Client: The target is a HEAT repeat domain-containing protein from Chlamydiota.

Target sequence: MPNRVSLLIDILLDKTAREDERHDAAMDIGEFNDDRALNALVRLASDPNEDNIVLDVCGESIAEILVKRNELKKDILEKLDPIAKRTADAFIKEQRPDWQY

Starting minibinder: DRERRRRRRGRLFELRIIYLIVLKRLHRAEREGGDEDEIEEIKYLVELLKSFINAFLQSDDEEEQQEILDKARELFEDFMEANQ

Structure prediction before any mutation:
């Protein structure tokens, strides 16, 4: 069976794909605890030239994955564009106030 | 504080969903060969909503954030009524 995560990564990294498809892919991929998904999200969310909406959604999805892993990775969060980082930080602080970062 | 961050996140999420619904309607209309004047009106709304999201992302003012969402909700309600 084709891996849905691989399909979502292909869409997300294709800057010529339709905007709604990239937006959906960024939202959907956050449900998968997958290293390749996280790496793709971080790559995009670290690009200051990326669309602000994509940055915001990627930041949320990165944070969702980190919470699912029960693993705070400050080094990842510090690489992100400010827009993505603000969203990721807010999500983590809301979902895991016990992490106190 | 935590509650302020939660409210901002909720508002931003709703605004993004409004944008995505309208954007999907645009792509459906383009795919099905809809009336070109209607497609141009939807394109205008898509661009306006995108500008709202960008303004929201740059805002630190909760009242401004709420006002942006309120405007988006009004446009969305009008859009949904016109396209039923």

Consultant: Every structure and outcome here is computed, so each statement about binding is a prediction, not a measurement.

Client: What happens with Arg8Trp in the binder's first helix?

Consultant: It ranks far higher and becomes the running best. The binder's Arg8 lies against the target's Arg86, putting two positive charges close together. Trp8 keeps that contact and spreads onto the target's Thr87 and Ala90. The gain probably comes from removing the repulsion and covering more of this patch with a broad, uncharged ring.

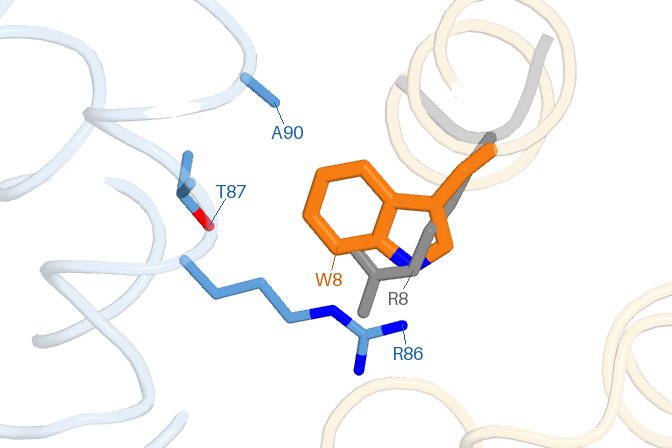
Arg8Trp beside the target's Arg86, Thr87 and Ala90, with the old side chain gray, the new one orange and target residues blue. Each close-up shows one of several predicted models, with close polar atoms joined by dashes; the text follows the consensus of the predictions, so the two can differ.

Client: How about Trp8Arg+His27Tyr?

Consultant: This variant ranks far lower, so neither swap is kept. Arg8 again faces the target's Arg86 and leaves Thr87 and Ala90. Farther along the first helix, Tyr27 rests on the target's Arg18 and Asp20 as histidine does, but trades a hydrogen bond to Arg18 for one to the backbone of Glu19. Undoing the tryptophan's gain is the likely cause.

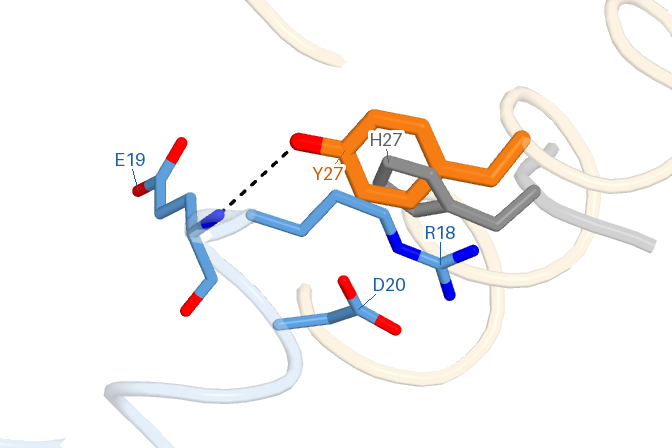
His27Tyr with the target's Arg18, Glu19 and Asp20.

Client: And Arg5Ala+His27Tyr, with Trp8 in place?

Consultant: That ranks higher, and both swaps join Trp8 in the running best. In the first helix, Ala5 gives up arginine's salt bridge to the target's Glu94 but still nestles against Ala90 and Lys93. Tyr27 again bonds to the target's Glu19 backbone, and the binder's Arg2 gains contacts with the target's Glu94 and Pro97. A small residue may let the helix end settle closer, but neither swap can be credited alone.

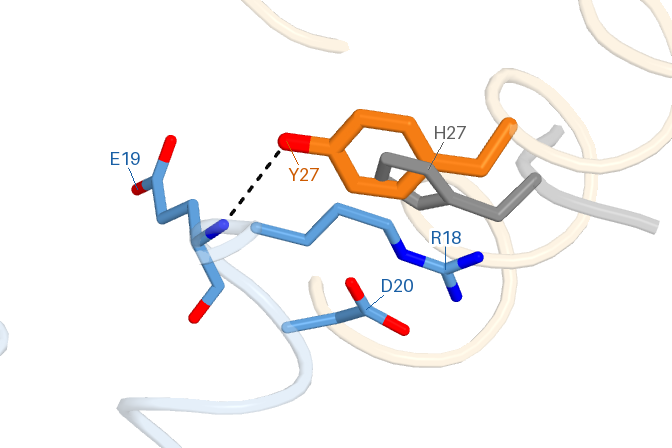
His27Tyr among the target's Arg18, Glu19 and Asp20.

Client: What does Ala5Pro do?

Consultant: The design ranks far lower, and Ala5 stays. Pro5 leaves the target's Ala90 and Lys93 and only grazes Glu94 and Gln95. The binder's Arg2 and Tyr27 also lose their hydrogen bonds to the target's backbone. Proline lacks the amide hydrogen that helical bonding uses and restricts the backbone, so it plausibly distorts this end of the helix.

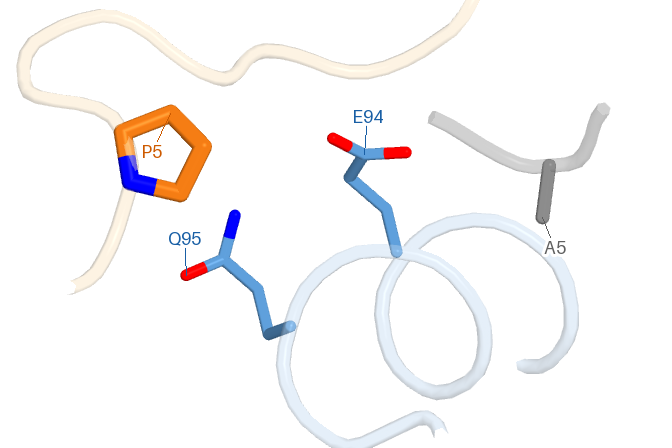
Ala5Pro near the target's Glu94 and Gln95, with the old binder laid onto the new pose.

Client: What about Glu38Asp+Leu75Thr?

Consultant: The rank is about the same, and neither is adopted. These positions, in the binder's second and third helices, make no lasting contact with the target before or after, which probably explains the indifference.

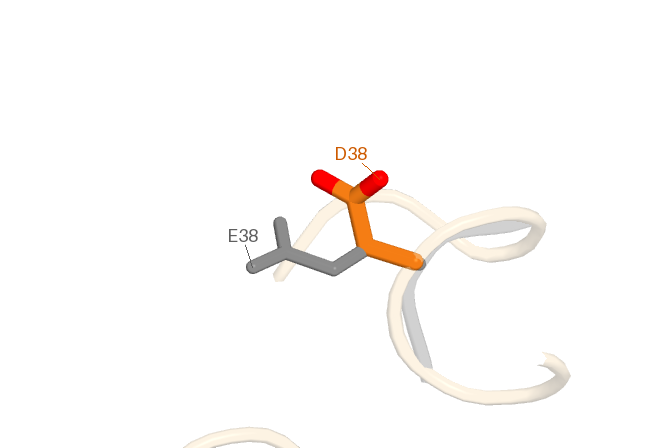
Glu38Asp, with no target residue close enough to be drawn.

Client: Does Phe13Arg change anything?

Consultant: It ranks about level with the running best, which keeps Phe13. A positive charge might seem suited to so acidic a target, but neither side chain at this first-helix position holds a steady contact with it.

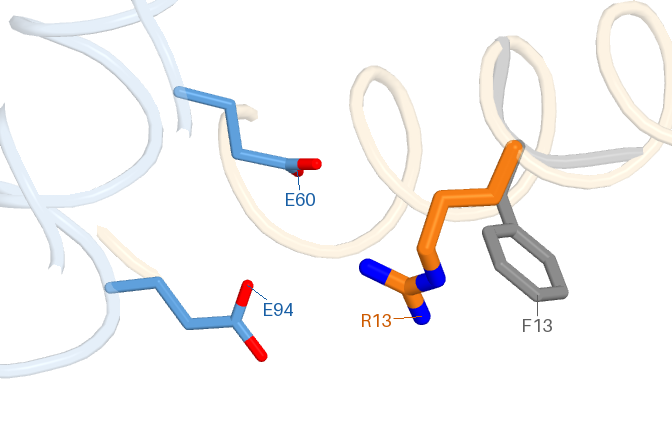
Phe13Arg with the target's Glu60 and Glu94.

Client: How does Arg9Met fare?

Consultant: There is no real change in rank, so Arg9 stays. In the first helix, it forms salt bridges with the target's Glu60 and Glu94 and lies on Ala90 and Phe91. Methionine loses both bridges but fits against the target's Glu60, Thr87, Ala90 and Phe91. Its flexible, nonpolar chain seems to make up in packing what it gives up in charge pairing.

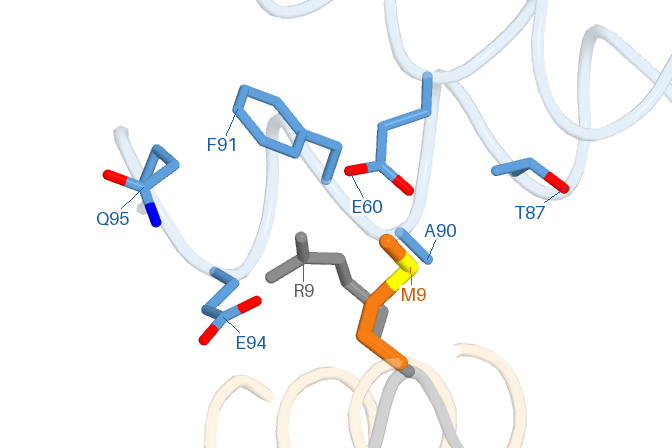
Arg9Met with the target's Glu60, Thr87, Ala90, Phe91, Glu94 and Gln95.

Client: And Arg6Lys?

Consultant: It ranks much the same and is not carried forward. Either side chain reaches from the first helix to lean on the target's Glu94. Both are long and positive, so arginine's particular head group appears unnecessary here.

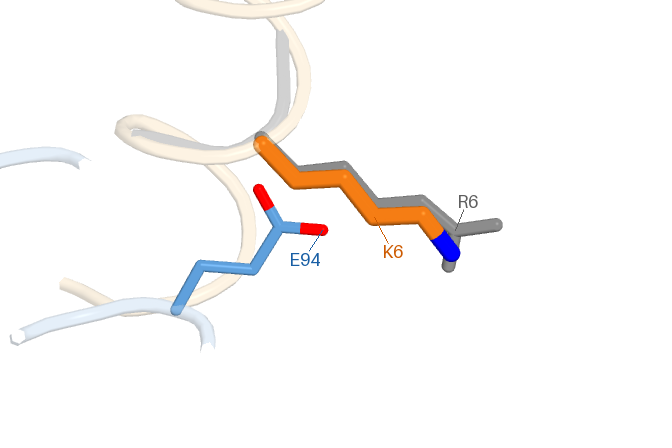
Arg6Lys beside the target's Glu94.

Client: What comes of Glu36Pro+Gln58His?

Consultant: The rank holds steady, and the running best is unchanged. Both sit in the binder's second helix, where position 36 has no stable target contact with either residue. Gln58 skims the target's Asn52 and Arg86, and histidine adds only a faint touch on Ile83. This proline may be tolerated because it is away from the interface, near the start of its helix.

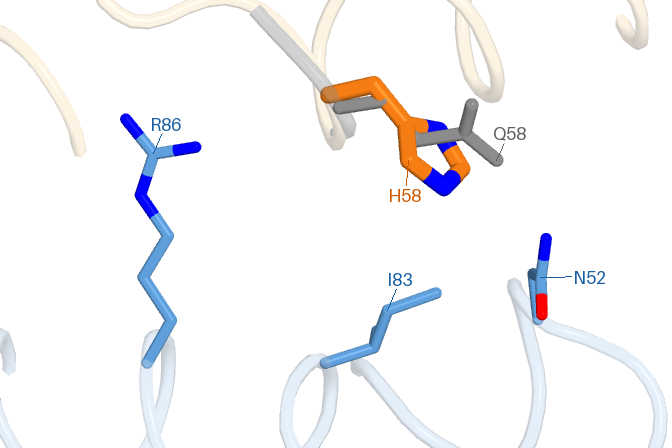
Gln58His near the target's Asn52, Ile83 and Arg86.

Client: What about Arg6Lys+Tyr19Leu?

Consultant: The pair ranks about the same and is left out. Lys6 preserves the contact with the target's Glu94. Midway along the first helix, Tyr19 hydrogen-bonds to the target's Glu19 and rests on the target's Ile53, whereas leucine loses the bond and hardly reaches that isoleucine. The binder's Leu12 and Leu20 pick up contacts with the target's Asp56 and Asp24, respectively, which may compensate.

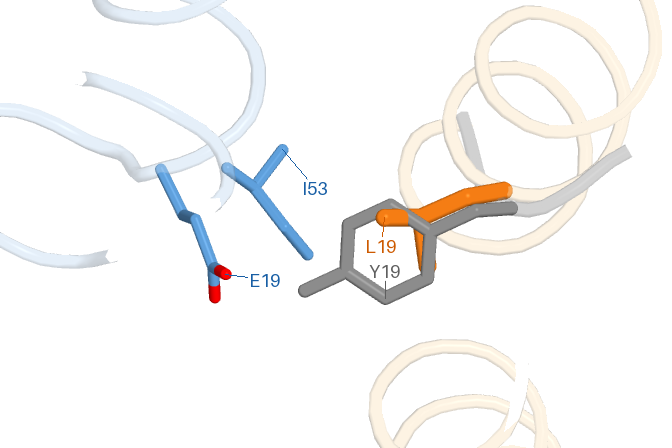
Tyr19Leu with the target's Glu19 and Ile53.

Client: And Gln58His+Ala72Gly?

Consultant: Its rank is essentially unchanged, so neither swap is kept. His58 again only brushes the target's Asn52, Ile83 and Arg86. Position 72, in the binder's third helix, has no steady target contact. Glycine tends to destabilize helices, but no cost shows in this prediction.

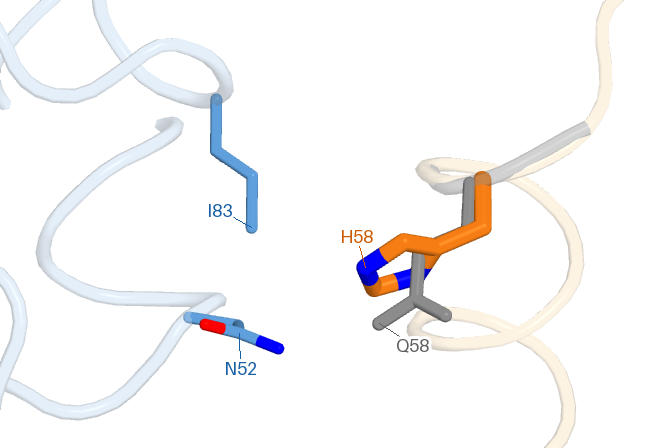
Gln58His beside the target's Asn52 and Ile83.

Client: How does Leu12Tyr+Lys24Thr do?

Consultant: It ranks far lower and is dropped. Both positions lie in the first helix. Leu12 only grazes the target's Asp56 and Thr87, while tyrosine presses on Asp56 and hydrogen-bonds to it. Lys24 forms salt bridges with the target's Asp20 and Asp24, and the short, neutral threonine reaches neither. The binder's Leu20 and Leu23 also lose contacts with the target's Asp20 and Glu19, respectively. Losing the charge pairs is a plausible cause, though the bulkier tyrosine could also be displacing the helix.

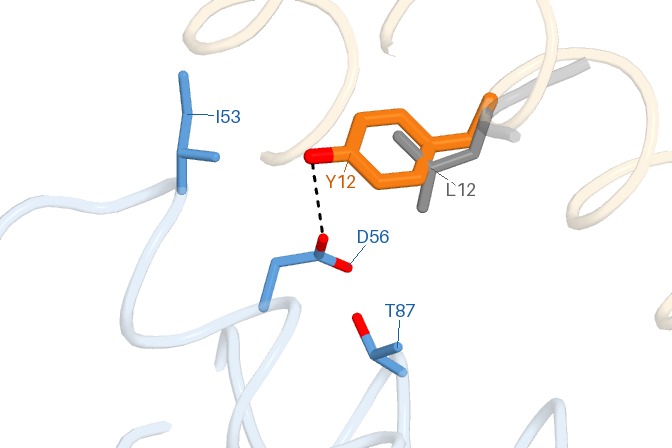
Leu12Tyr with the target's Ile53, Asp56 and Thr87.

Client: What happens with Arg2Gln+Trp8Arg?

Consultant: This one ranks lower, and the running best stands. At the start of the first helix, Gln2 reproduces arginine's hydrogen bond to the target's Glu94 backbone and its contacts with Glu94 and Pro97. Arg8, however, loses the target's Thr87 and Ala90 and brings like charge back beside Arg86. That makes position 8 the likelier source of the decline.

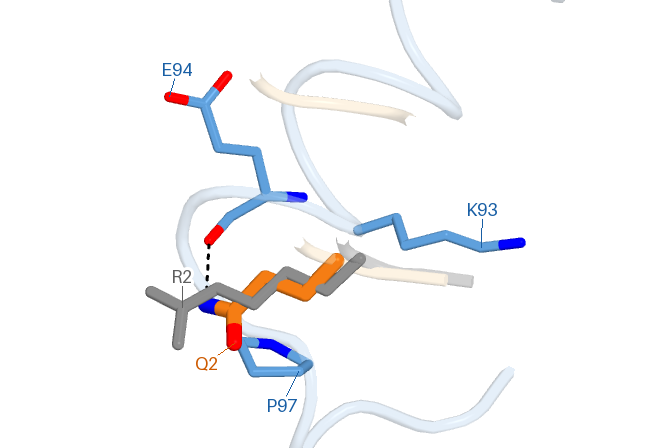
Arg2Gln with the target's Lys93, Glu94 and Pro97.

Client: And Arg2Asp+Lys50His?

Consultant: Together they rank far lower, so neither is retained. Asp2 loses the backbone hydrogen bond and barely reaches the target's Lys93, Glu94 and Pro97. Being short and negative, it seems poorly matched to a spot beside a glutamate. In the second helix, His50 replaces lysine's salt bridge to the target's Glu19 with a hydrogen bond to Asp51 and a contact with the target's Ile53. The binder's Ala5 also slips off the target's Ala90 and Lys93, and Arg9 loses its bridge to Glu94. Either swap, or both, could be responsible.

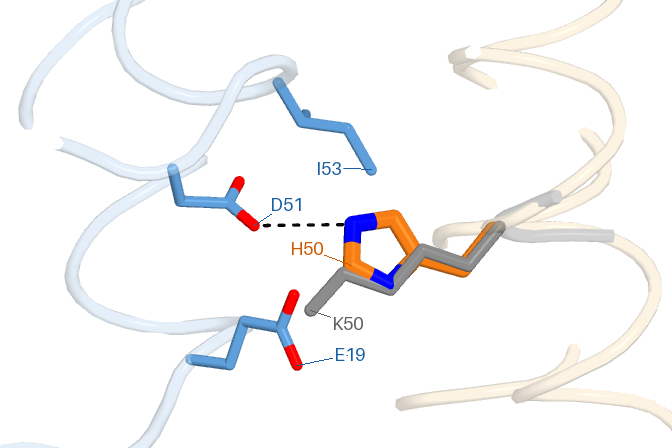
Lys50His with the target's Glu19, Asp51 and Ile53.

Client: What about Arg6Lys+Arg9Met?

Consultant: They rank on a par with the running best and are not adopted. Each behaves as it does alone: Lys6 leans on the target's Glu94, and Met9 exchanges salt bridges for packing around Thr87, Ala90 and Phe91. This region apparently tolerates losing both arginines at once.

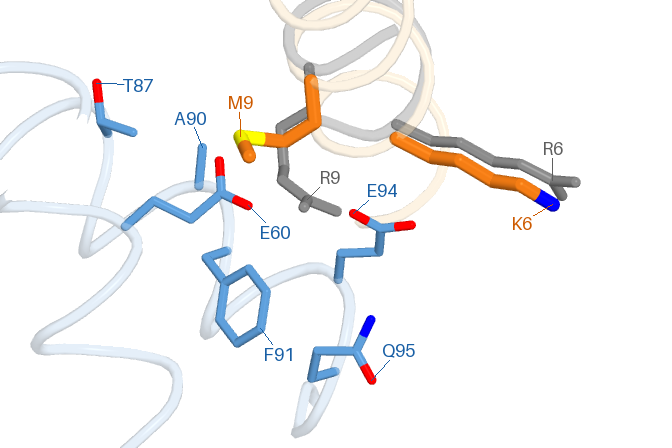
Arg9Met and Arg6Lys with the target's Glu60, Thr87, Ala90, Phe91, Glu94 and Gln95.

Client: How does Arg9Met+Tyr19Leu compare?

Consultant: The rank hardly moves, and the running best stays. The binder loses salt bridges to the target's Glu60 and Glu94 and a hydrogen bond to Glu19, while Leu19 scarcely touches the target's Ile53. Met9's packing may offset some of this, but the contacts don't fully explain the tolerance.

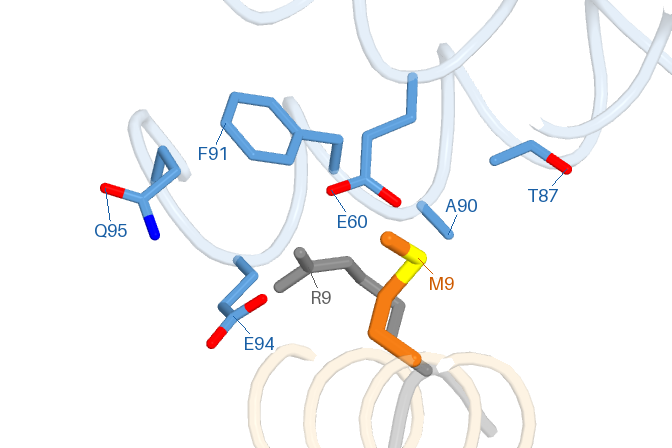
Arg9Met among the target's Glu60, Thr87, Ala90, Phe91, Glu94 and Gln95.

Client: And Arg2Gln alone?

Consultant: It ranks about the same, so Arg2 remains. Glutamine keeps the hydrogen bond to the target's Glu94 backbone and the contacts with Glu94 and Pro97, suggesting that reach and a hydrogen-bond donor matter more here than positive charge. It also supports blaming Trp8Arg for the decline when those two are paired.

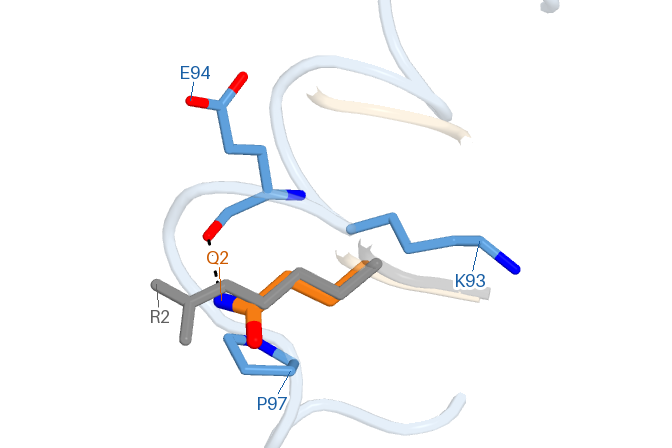
Arg2Gln beside the target's Lys93, Glu94 and Pro97.

Client: What does Trp8Phe+Leu12Ile give?

Consultant: It ranks about level, and neither swap is taken up. Phe8 covers the target's Arg86, Thr87 and Ala90 as tryptophan does, so a smaller aromatic ring seems sufficient. Ile12, like leucine, only brushes the target's Asp56.

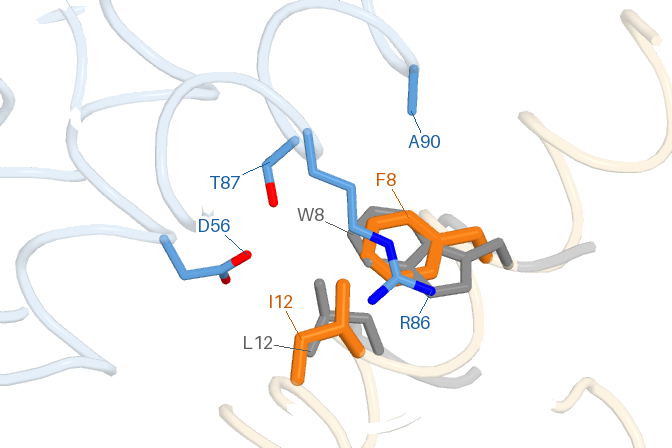
Trp8Phe and Leu12Ile with the target's Asp56, Arg86, Thr87 and Ala90.

Client: Which design is best overall?

Consultant: The one carrying Arg5Ala+Arg8Trp+His27Tyr, which ranks far higher than the start and has a confidently predicted interface.

Final sequence: DRERARRWRGRLFELRIIYLIVLKRLYRAEREGGDEDEIEEIKYLVELLKSFINAFLQSDDEEEQQEILDKARELFEDFMEANQ

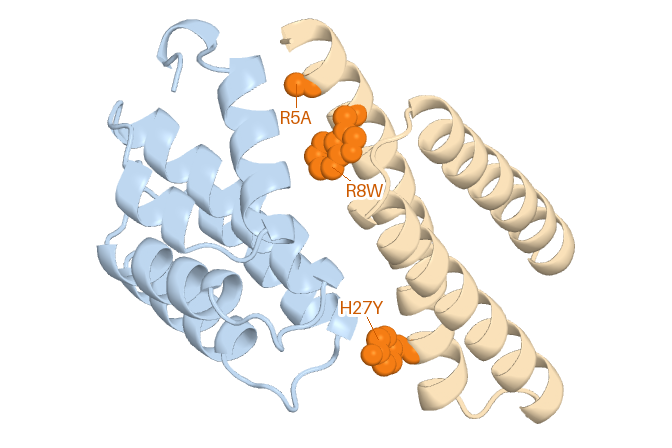
The whole final complex, with the target pale blue, the binder pale orange and side chains that differ from the start as orange spheres.

Client: So what does this target want from a binder?

Consultant: The predictions favor a long first helix with an aromatic residue at binder position 8, tryptophan or phenylalanine, covering the target's Arg86, Thr87 and Ala90. They favor Ala5 and Tyr27 as a pair, and a long hydrogen-bond donor at position 2, arginine or glutamine, reaching the target's Glu94 backbone.

The favored design meets the target's acidic residues with positive side chains: Arg16 at Asp56 and Glu60, Lys24 at Asp20 and Asp24, and Lys50 at Glu19. The binder's Leu20 and Leu23 lie around the target's Asp20, and the binder's Asp60 pairs with the target's Arg86. None of these is tested alone. There is latitude for arginine or lysine at binder position 6, arginine or methionine at 9, and tyrosine or leucine at 19, while the swaps away from the interface make little difference.

The predictions argue against arginine at binder position 8 and proline at 5. They also disfavor Leu12Tyr+Lys24Thr and Arg2Asp+Lys50His, each of which removes a lysine paired with the target's acidic residues, though the blame within each pair is unresolved.